# A nanobody against flagellar protein FlgN

The target is flagellar protein FlgN from Verrucomicrobiota: MTEQPAQPNLEQLAGELRAHLDLCNNILATVQHEHQQLKGGDVKDLKTLFQHRNGTLEQLTVAQQKMFSHKAAWMQLTPAEREAHPEIADLIRKNLDLIMKIVLLDRENEKLLLQNKLVPSSHLPPAGRQNPSLVAQRYQANH

The starting nanobody, numbered sequentially rather than by an antibody scheme: DVQLQASGGGSVQAGGSLRLSCVASQNILDFWNMGWYRQVPGSQRERVALINDDGTEYAGSVEGRFTISRDNAKNSIYLQMNNLKPEDSAVYYCRAVSDTVYWGQGTQVTVSS

In silico complex, binder last:
């Protein structure tokens, strides 16, 4: 029996966390681009803007769900196993930091949309999205 | 494809009145928000008044002096400006919002002391 008890799982987890980091960087770039459009005051096509925002929110929701799974897998290891792999702990921290940056910047973008009177009452975010700080708090609480 | 034509600007002495008009090239019921903004050279446009299905809203500096109204039959909104002050001098723009943000070309208001 040539079992490799935790090693293949840890290498796969590290690879998944690196891929997740790339995904978060892409989401952040999208939200940063939106921020620049809103700061410039030159938003014209609201339909496309809200379509992109909805797509970005879906990507962020998936990223958050995946991160929850990665963190849960990490926490099933013994403390000694976790201490032996500081690179995985660092990847988790970096991913959580990026998710927090994304959430906070999206909150700023929503604030700019509201300040510029570009959100009709029929387009107000659903109750869960109406409180982006609750999403951020859940991620910070799970650190 | 949507045109907004703002008019009614001009020169007036302080304490005077002007009425701005904005005519849209399509049914204004298609817009969920319409309003008036103003800009002096070197500054950002500031919101003056808006009208939507929930009612009207005014900047504090014009409240009680300016009135926004809507005439659906004429596809128009108006800004009645009373008791004008020199600080009201600016180019006034109408804005209409649907799936797209539309701006008029503006009309100059000059209030002399």
């Amino acid at each position: 029996m040539t079992e490799q008890p935790a090693q293949p799982n840890l290498e796969q987890l590290a690879g998944e966390l690196r891929a997740h980091l790339d995904l978060c960087n892409n989401i952040l770039a999208t939200v940063q681009h939106e921020h620049q459009q809103l700061k410039g005051g030159d938003v014209k096509d609201l339909k496309t803007l809200f379509q992109h925002r909805n797509g970005t929110l879906e990507q962020l929701t998936v990223a958050q769900q995946k991160m929850f799974s990665h963190k849960a897998a990490w926490m099933q290891l013994t403390p000694a196993e976790r201490e032996a792999h500081p690179e995985i702990a660092d990847l988790i921290r970096k991913n959580l930091d990026l998710i927090m940056k994304i959430v906070l910047l999206d909150r700023e973008n929503e604030k700019l949309l509201l300040q510029n009177k570009l959100v009709p009452s029929s387009h107000l975010p659903p109750a869960g999205r109406q409180n982006p700080s609750l999403v951020a708090q859940r991620y910070q609480a799970n650190h | 494809d949507v045109q907004l034509q703002a008019s009614g600007g001009g020169s007036v002495q302080a304490g005077g009145s002007l009425r701005l008009s904005c005519v849209a090239s399509q049914n204004i019921l298609d817009f969920w928000n319409m309003g008036w903004y103003r800009q002096v050279p070197g500054s950002q446009r500031e919101r003056v008044a808006l009208i939507n299905d929930d009612g009207t809203e005014y900047a504090g500096s014009v409240e009680g002096r300016f009135t926004i109204s809507r005439d659906n039959a004429k596809n128009s909104i108006y800004l009645q400006m009373n008791n004008l002050k020199p600080e009201d001098s600016a180019v006034y723009y109408c804005r209409a919002v649907s799936d797209t943000v539309y701006w008029g070309q503006g009309t100059q208001v000059t209030v002399s002391s």

None of these binders has been made or tested; all structures and binding effects are computed predictions.

## 1. Positions 33 and 57

The binder takes aspartate in place of Asn33 (CDR1) and tryptophan in place of Glu57 (CDR2). Asn33 grazes the target's Lys117, while Glu57 forms a salt bridge with it.

In the prediction, the pair is a large loss for binding, and no reliable complex emerges. Tryptophan cannot replace the charge pairing, a plausible cause, though Asp33 may contribute. The starting design remains the baseline.

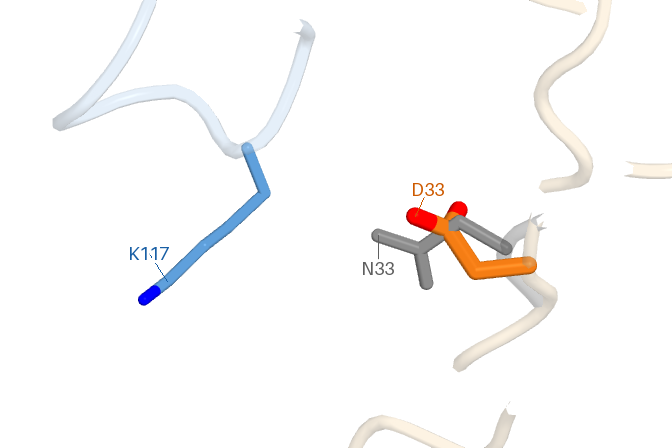
Aspartate in place of Asn33 near Lys117, overlaid on the earlier pose, with the old side chain gray, the new one orange and target residues blue. Throughout, dashed lines are the polar contacts of just the one model drawn; a bond that most other predictions lack is treated as absent in the text.

## 2. Positions 95 and 98

In CDR3, glutamine goes in place of Arg95 and phenylalanine in place of Ser98. Arg95 hydrogen-bonds to the target backbone at Asn116 and Lys117; Ser98 brushes the target's Leu46.

These mutations are predicted to hurt binding badly, leaving the binder's placement uncertain. Shorter and uncharged, glutamine may miss the backbone that arginine reaches, or phenylalanine may crowd the site. Neither is kept.

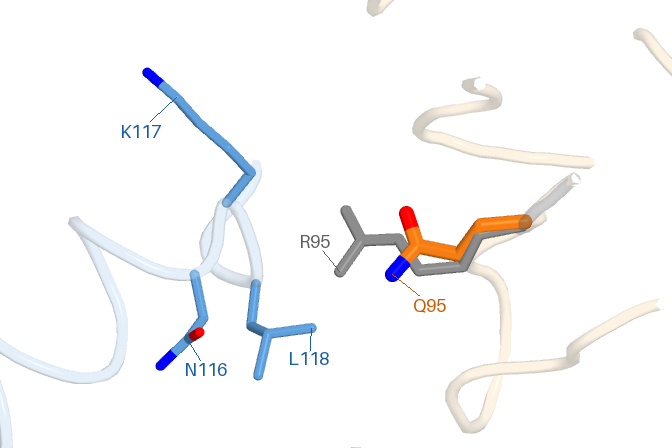
Glutamine in place of Arg95, overlaid on the earlier pose, with target Asn116, Lys117 and Leu118.

## 3. Positions 50 and 57

CDR2 receives asparagine in place of Leu50 and leucine in place of Glu57. Both original residues engage the target's Lys117, Leu50 by packing and Glu57 by charge.

Introducing the pair sharply lowers predicted affinity, and no dependable pose remains. Lysine offers a greasy stem and a charged tip, and these mutations probably spoil the match to both. The baseline stands.

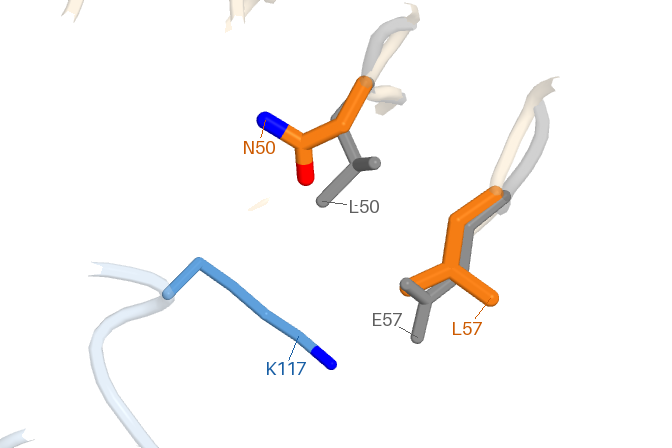
Asparagine in place of Leu50 and leucine in place of Glu57, overlaid on the earlier pose around target Lys117.

## 4. Positions 57 and 99

This step puts tyrosine in place of Glu57, the partner of target Lys117, and glutamate in place of Asp99. In CDR3, Asp99 makes backbone-to-backbone hydrogen bonds with the target's Leu46 and Lys47 and rests against Lys47.

The computed result is a loss for binding, and the variant is dropped. Glu99 preserves the aspartate's contacts, but Tyr57 finds no lasting partner, and Arg95 loses its bond to Lys117. The binder's Trp32 gains target Leu46 and Phe50, and Asn33 bonds to the Lys117 backbone. The missing salt bridge seems to outweigh these additions.

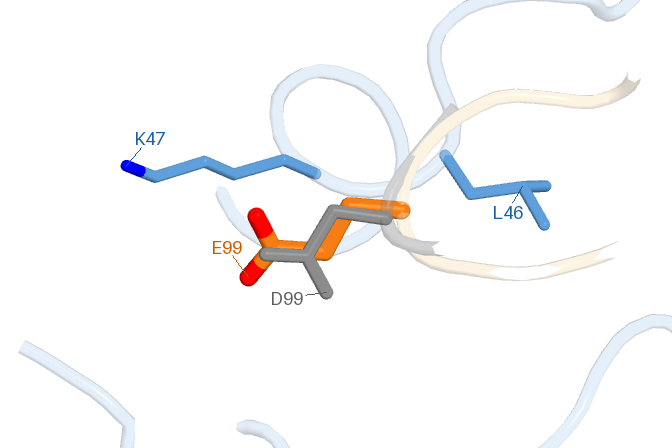
Glutamate in place of Asp99, beside target Leu46 and Lys47.

## 5. Positions 95 and 101

The binder takes lysine in place of Arg95, which bonds to the target's Asn116 and Lys117, and isoleucine in place of Val101. This CDR3 valine pairs backbones with target Lys44 and nestles against Lys44 and Leu46.

The combination is expected to hurt binding and is set aside. Ile101 keeps the backbone bond and lies against target Val43, Leu46 and Leu118, while the binder's Asn33 and Asp54 gain hydrogen bonds to the Lys117 backbone and Ser121, respectively. Lys95, however, only skims Asn116 and Leu118. Positive charge apparently cannot substitute for arginine's broad hydrogen-bonding group.

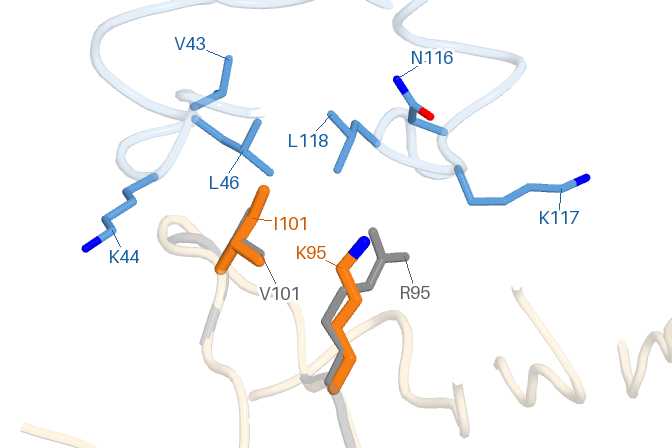
Lysine in place of Arg95 and isoleucine in place of Val101, with target Val43, Lys44, Leu46 and Asn116 to Leu118.

## 6. Positions 57 and 100

Asparagine goes in place of Glu57, which pairs with target Lys117, and arginine in place of Thr100, a CDR3 residue lying against target Lys44.

Introducing both greatly lowers modelled affinity, with no trustworthy pose. Asparagine is polar but uncharged, so it cannot form the salt bridge, and Arg100 may be repelled by Lys44. Both are discarded.

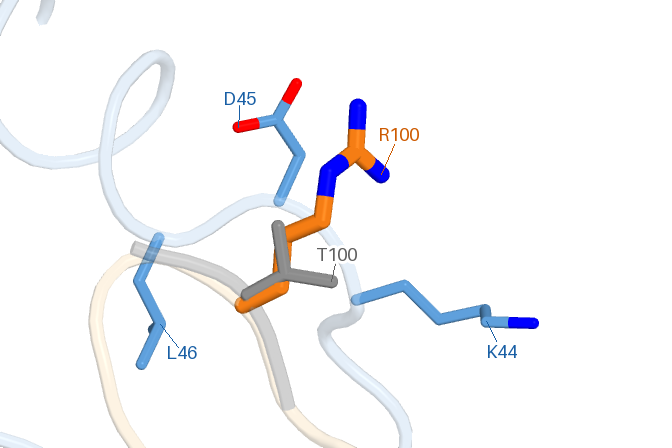
Arginine in place of Thr100, with target Lys44, Asp45 and Leu46.

## 7. Positions 50 and 95

Here the binder has proline in place of Leu50 and glutamine in place of Arg95. The leucine leans on target Lys117, and the arginine bonds to the backbone there and at Asn116.

By prediction, this is a heavy loss for binding, and the complex is unresolved. Proline may distort the binder's strand, compounding the removal of arginine. The baseline is unchanged.

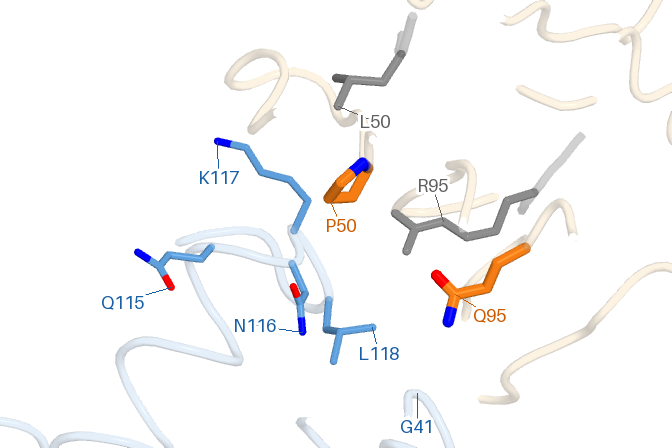
Proline in place of Leu50 and glutamine in place of Arg95, with target Gly41 and Gln115 to Leu118.

## 8. Positions 95 and 102

CDR3 receives leucine in place of Arg95 and glutamate in place of Tyr102. Arg95 holds the target backbone at Asn116 and Lys117; Tyr102 has no persistent target contact.

The pair is predicted to damage binding severely, yields no credible pose and is rejected. Leucine's side chain cannot donate hydrogen bonds, the simpler explanation, although Tyr102 could support the loop indirectly.

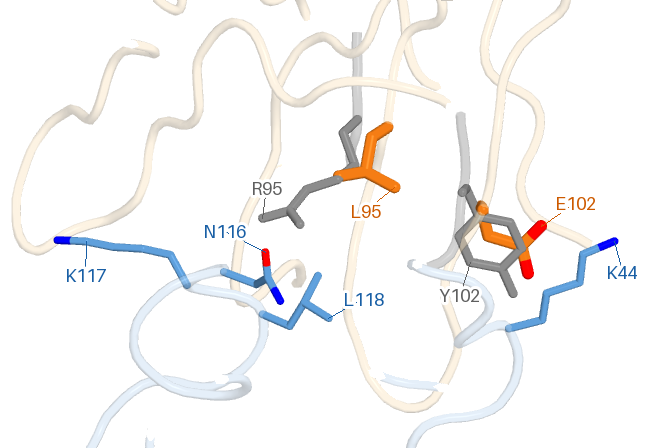
Leucine in place of Arg95 and glutamate in place of Tyr102, with target Lys44 and Asn116 to Leu118.

## 9. Positions 97 and 100

The CDR3 mutations are glutamate in place of Val97, which lightly touches target Leu46, and arginine in place of Thr100, which rests on target Lys44.

Introducing them cuts predicted affinity steeply, and the binder cannot be placed with confidence. Each charge may be poorly situated, one beside a hydrophobic leucine and the other beside a lysine. Neither is retained.

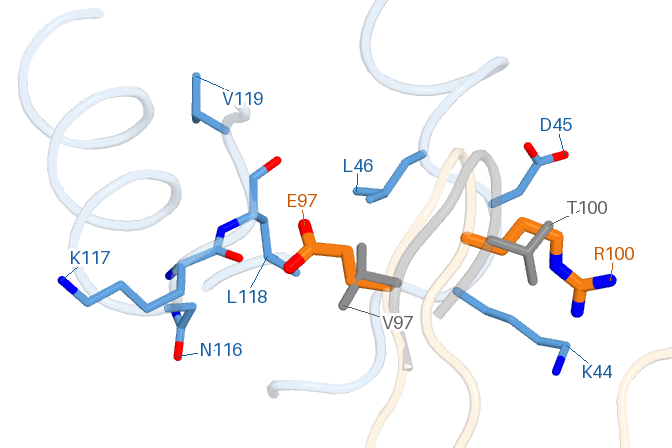
Glutamate in place of Val97 and arginine in place of Thr100, overlaid on the earlier pose, with target Lys44 to Leu46 and Asn116 to Val119.

## 10. Positions 32 and 57

This step puts methionine in place of Trp32 and tyrosine in place of Glu57. The CDR1 tryptophan covers target Leu118, Val119 and Pro120, and the glutamate pairs with Lys117.

The modelled outcome is a large loss for binding, without a settled pose, so the baseline holds. Since Tyr57 still allowed a complex in step 4, flexible methionine is probably a poor substitute for the broad ring.

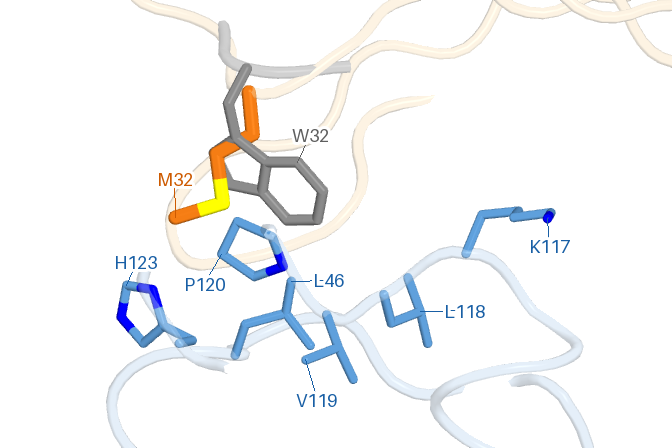
Methionine in place of Trp32, overlaid on the earlier pose, with target Leu46, Lys117 to Pro120 and His123.

## 11. Positions 97 and 101

The binder takes isoleucine in place of both Val97 and Val101. The first grazes target Leu46; the second contacts Leu46 and pairs backbones with Lys44.

The mutations are expected to hurt binding greatly, give no reliable complex and are dropped. Ile101 was accommodated in step 5, which suggests crowding from Ile97 or from the two together.

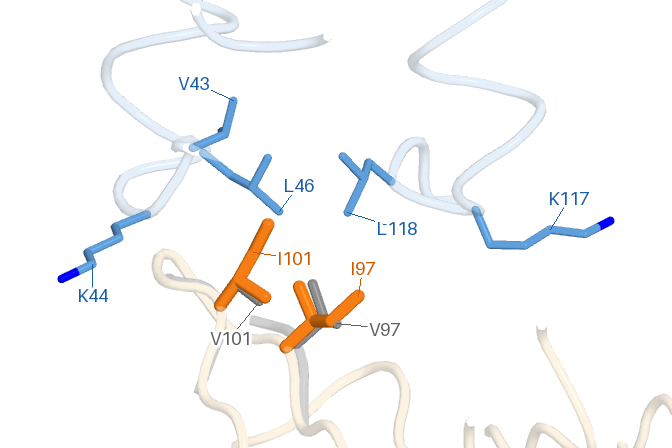
Isoleucine in place of Val97 and Val101, with target Val43, Lys44, Leu46, Lys117 and Leu118.

## 12. Positions 52 and 99

Aspartate goes in place of Asn52, a CDR2 residue with no lasting target contact, and glutamate in place of Asp99, whose backbone bonds to target Leu46 and Lys47.

Introducing the pair raises predicted affinity, and this variant becomes the baseline. Asp52 finds no steady partner, and Glu99 keeps the existing contacts. As in step 4, Trp32 extends onto target Leu46 and Phe50 and Asn33 bonds to the Lys117 backbone, but now Glu57 is preserved. Better seating, or added negative charge facing a lysine-rich site, may explain the gain; neither mutation is tested alone.

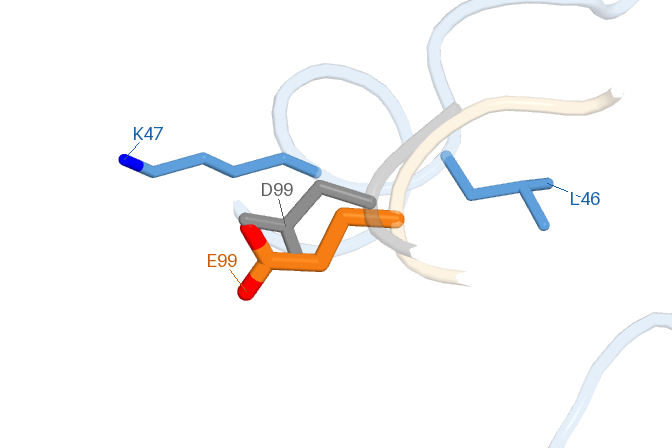
Glutamate in place of Asp99, with target Leu46 and Lys47.

## 13. Positions 32 and 33

CDR1 receives lysine in place of Trp32 and glutamate in place of Asn33. Trp32 now spans target Leu46, Phe50 and Leu118 to Pro120, while Asn33 bonds to the Lys117 backbone.

In the prediction, this is a severe loss for binding, with no convincing pose. Lysine probably suits the hydrophobic patch poorly, and glutamate lacks asparagine's side-chain hydrogen-bond donor. The baseline stands.

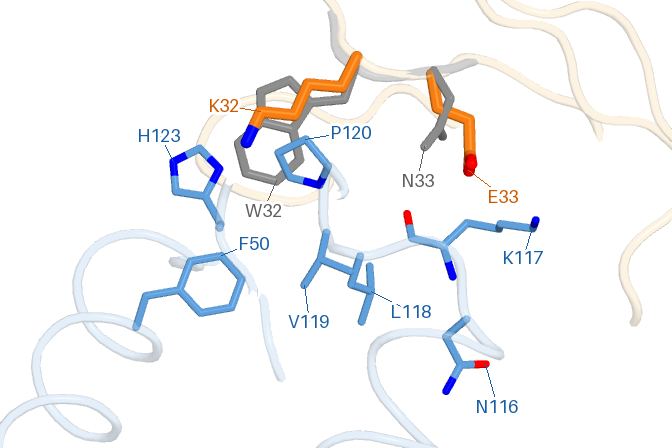
Lysine in place of Trp32 and glutamate in place of Asn33, overlaid on the earlier pose, with target Phe50, Asn116 to Pro120 and His123.

## 14. Positions 32 and 95

The binder takes glycine in place of Trp32, which covers the target's hydrophobic patch, and tyrosine in place of Arg95, which in this baseline bonds to the target's Asn116 backbone.

The pair is computed to harm binding badly, produces no dependable complex and is rejected. Glycine would leave the patch bare, and tyrosine's rigid ring is unlikely to reproduce arginine's bonding geometry.

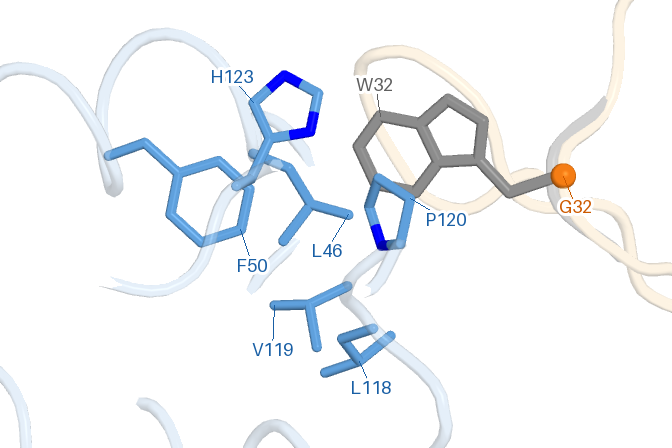
Glycine in place of Trp32, overlaid on the earlier pose, with target Leu46, Phe50, Leu118 to Pro120 and His123.

## 15. Positions 32 and 95

The mutations are methionine in place of Trp32 and serine in place of Arg95, again replacing the binder's contacts with the hydrophobic patch and the Asn116 backbone.

Introducing them lowers predicted affinity drastically, and neither is kept. The binder shifts to a different pose: Met32 lies against target Met67, Phe68, Lys71 and Leu96, its backbone bonding to Lys71, while Ser95 merely brushes target Met100. The smaller side chains seem unable to hold the original site.

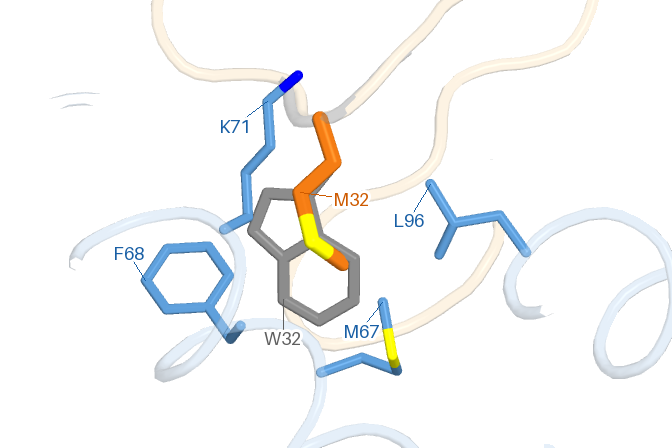
Methionine in place of Trp32, with the old binder overlaid on the new pose beside target Met67, Phe68, Lys71 and Leu96.

## 16. Positions 29 and 100

This step puts glutamine in place of Leu29, a CDR1 residue without steady target contact, and tyrosine in place of Thr100, which rests on target Lys44.

The predicted result is a gain for binding, and the variant becomes the baseline. Tyr100 settles against target Asp45, while Gln29 stays out of the interface. The ring may offer a broader surface without the charge that arginine brought, though an indirect benefit from Gln29 cannot be excluded.

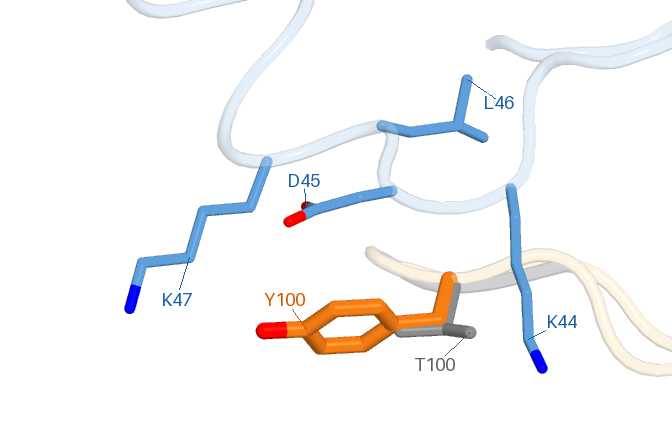
Tyrosine in place of Thr100, with target Lys44 to Lys47.

## 17. Positions 95 and 97

CDR3 receives lysine in place of Arg95 and phenylalanine in place of Val97. In this baseline, Arg95 bonds to the target backbone at Asn116 and Lys117, and Val97 sits against Leu118.

The mutations are predicted to hurt binding greatly, leave no reliable pose and are discarded. Lys95 still permitted a complex in step 5, so the bulk of Phe97 probably adds to the harm.

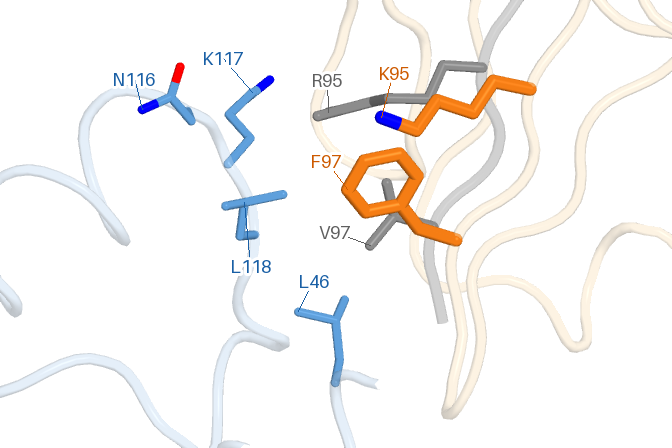
Lysine in place of Arg95 and phenylalanine in place of Val97, with target Leu46 and Asn116 to Leu118.

## What the target asks of a binder

The best design is that of step 16, carrying Gln29, Asp52, Glu99 and Tyr100: DVQLQASGGGSVQAGGSLRLSCVASQNIQDFWNMGWYRQVPGSQRERVALIDDDGTEYAGSVEGRFTISRDNAKNSIYLQMNNLKPEDSAVYYCRAVSEYVYWGQGTQVTVSS

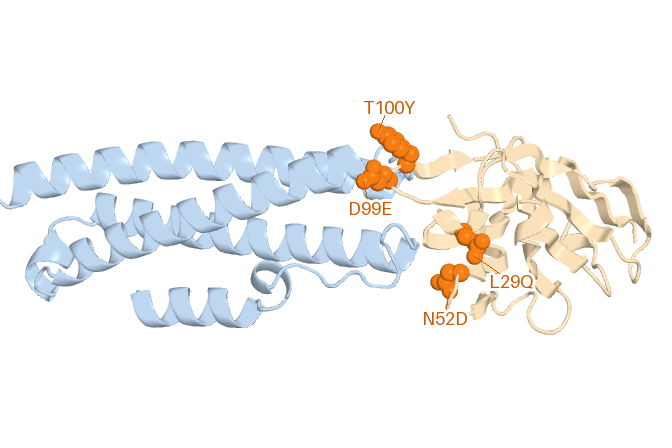
The final complex, with the target pale blue, the binder pale orange and side chains that differ from the start as orange spheres.

Its predicted binding is far better than the starting design's, although confidence in the interface is only moderate. Because all mutations came in pairs, preferences at single positions are inferences.

The predictions favor surrounding the target's Lys117. The binder's Glu57 meets its charge, Leu50 and framework Arg47 lie against it, and Asn33, Arg47 and Arg95 hydrogen-bond to the backbone from Gln115 to Lys117. They also favor a large aromatic side chain, Trp32, over the patch formed by target Leu46, Phe50 and Leu118 to Pro120. In CDR3, they favor backbone pairing through Glu99 and Val101 with target Lys44, Leu46 and Lys47, a compact Val97 against Leu118, and Tyr100 beside Asp45.

By the same predictions, a designer should avoid removing the acid at binder position 57, replacing Arg95 even with lysine, giving up Trp32 or Leu50, adding bulk or charge at position 97, and placing arginine at position 100.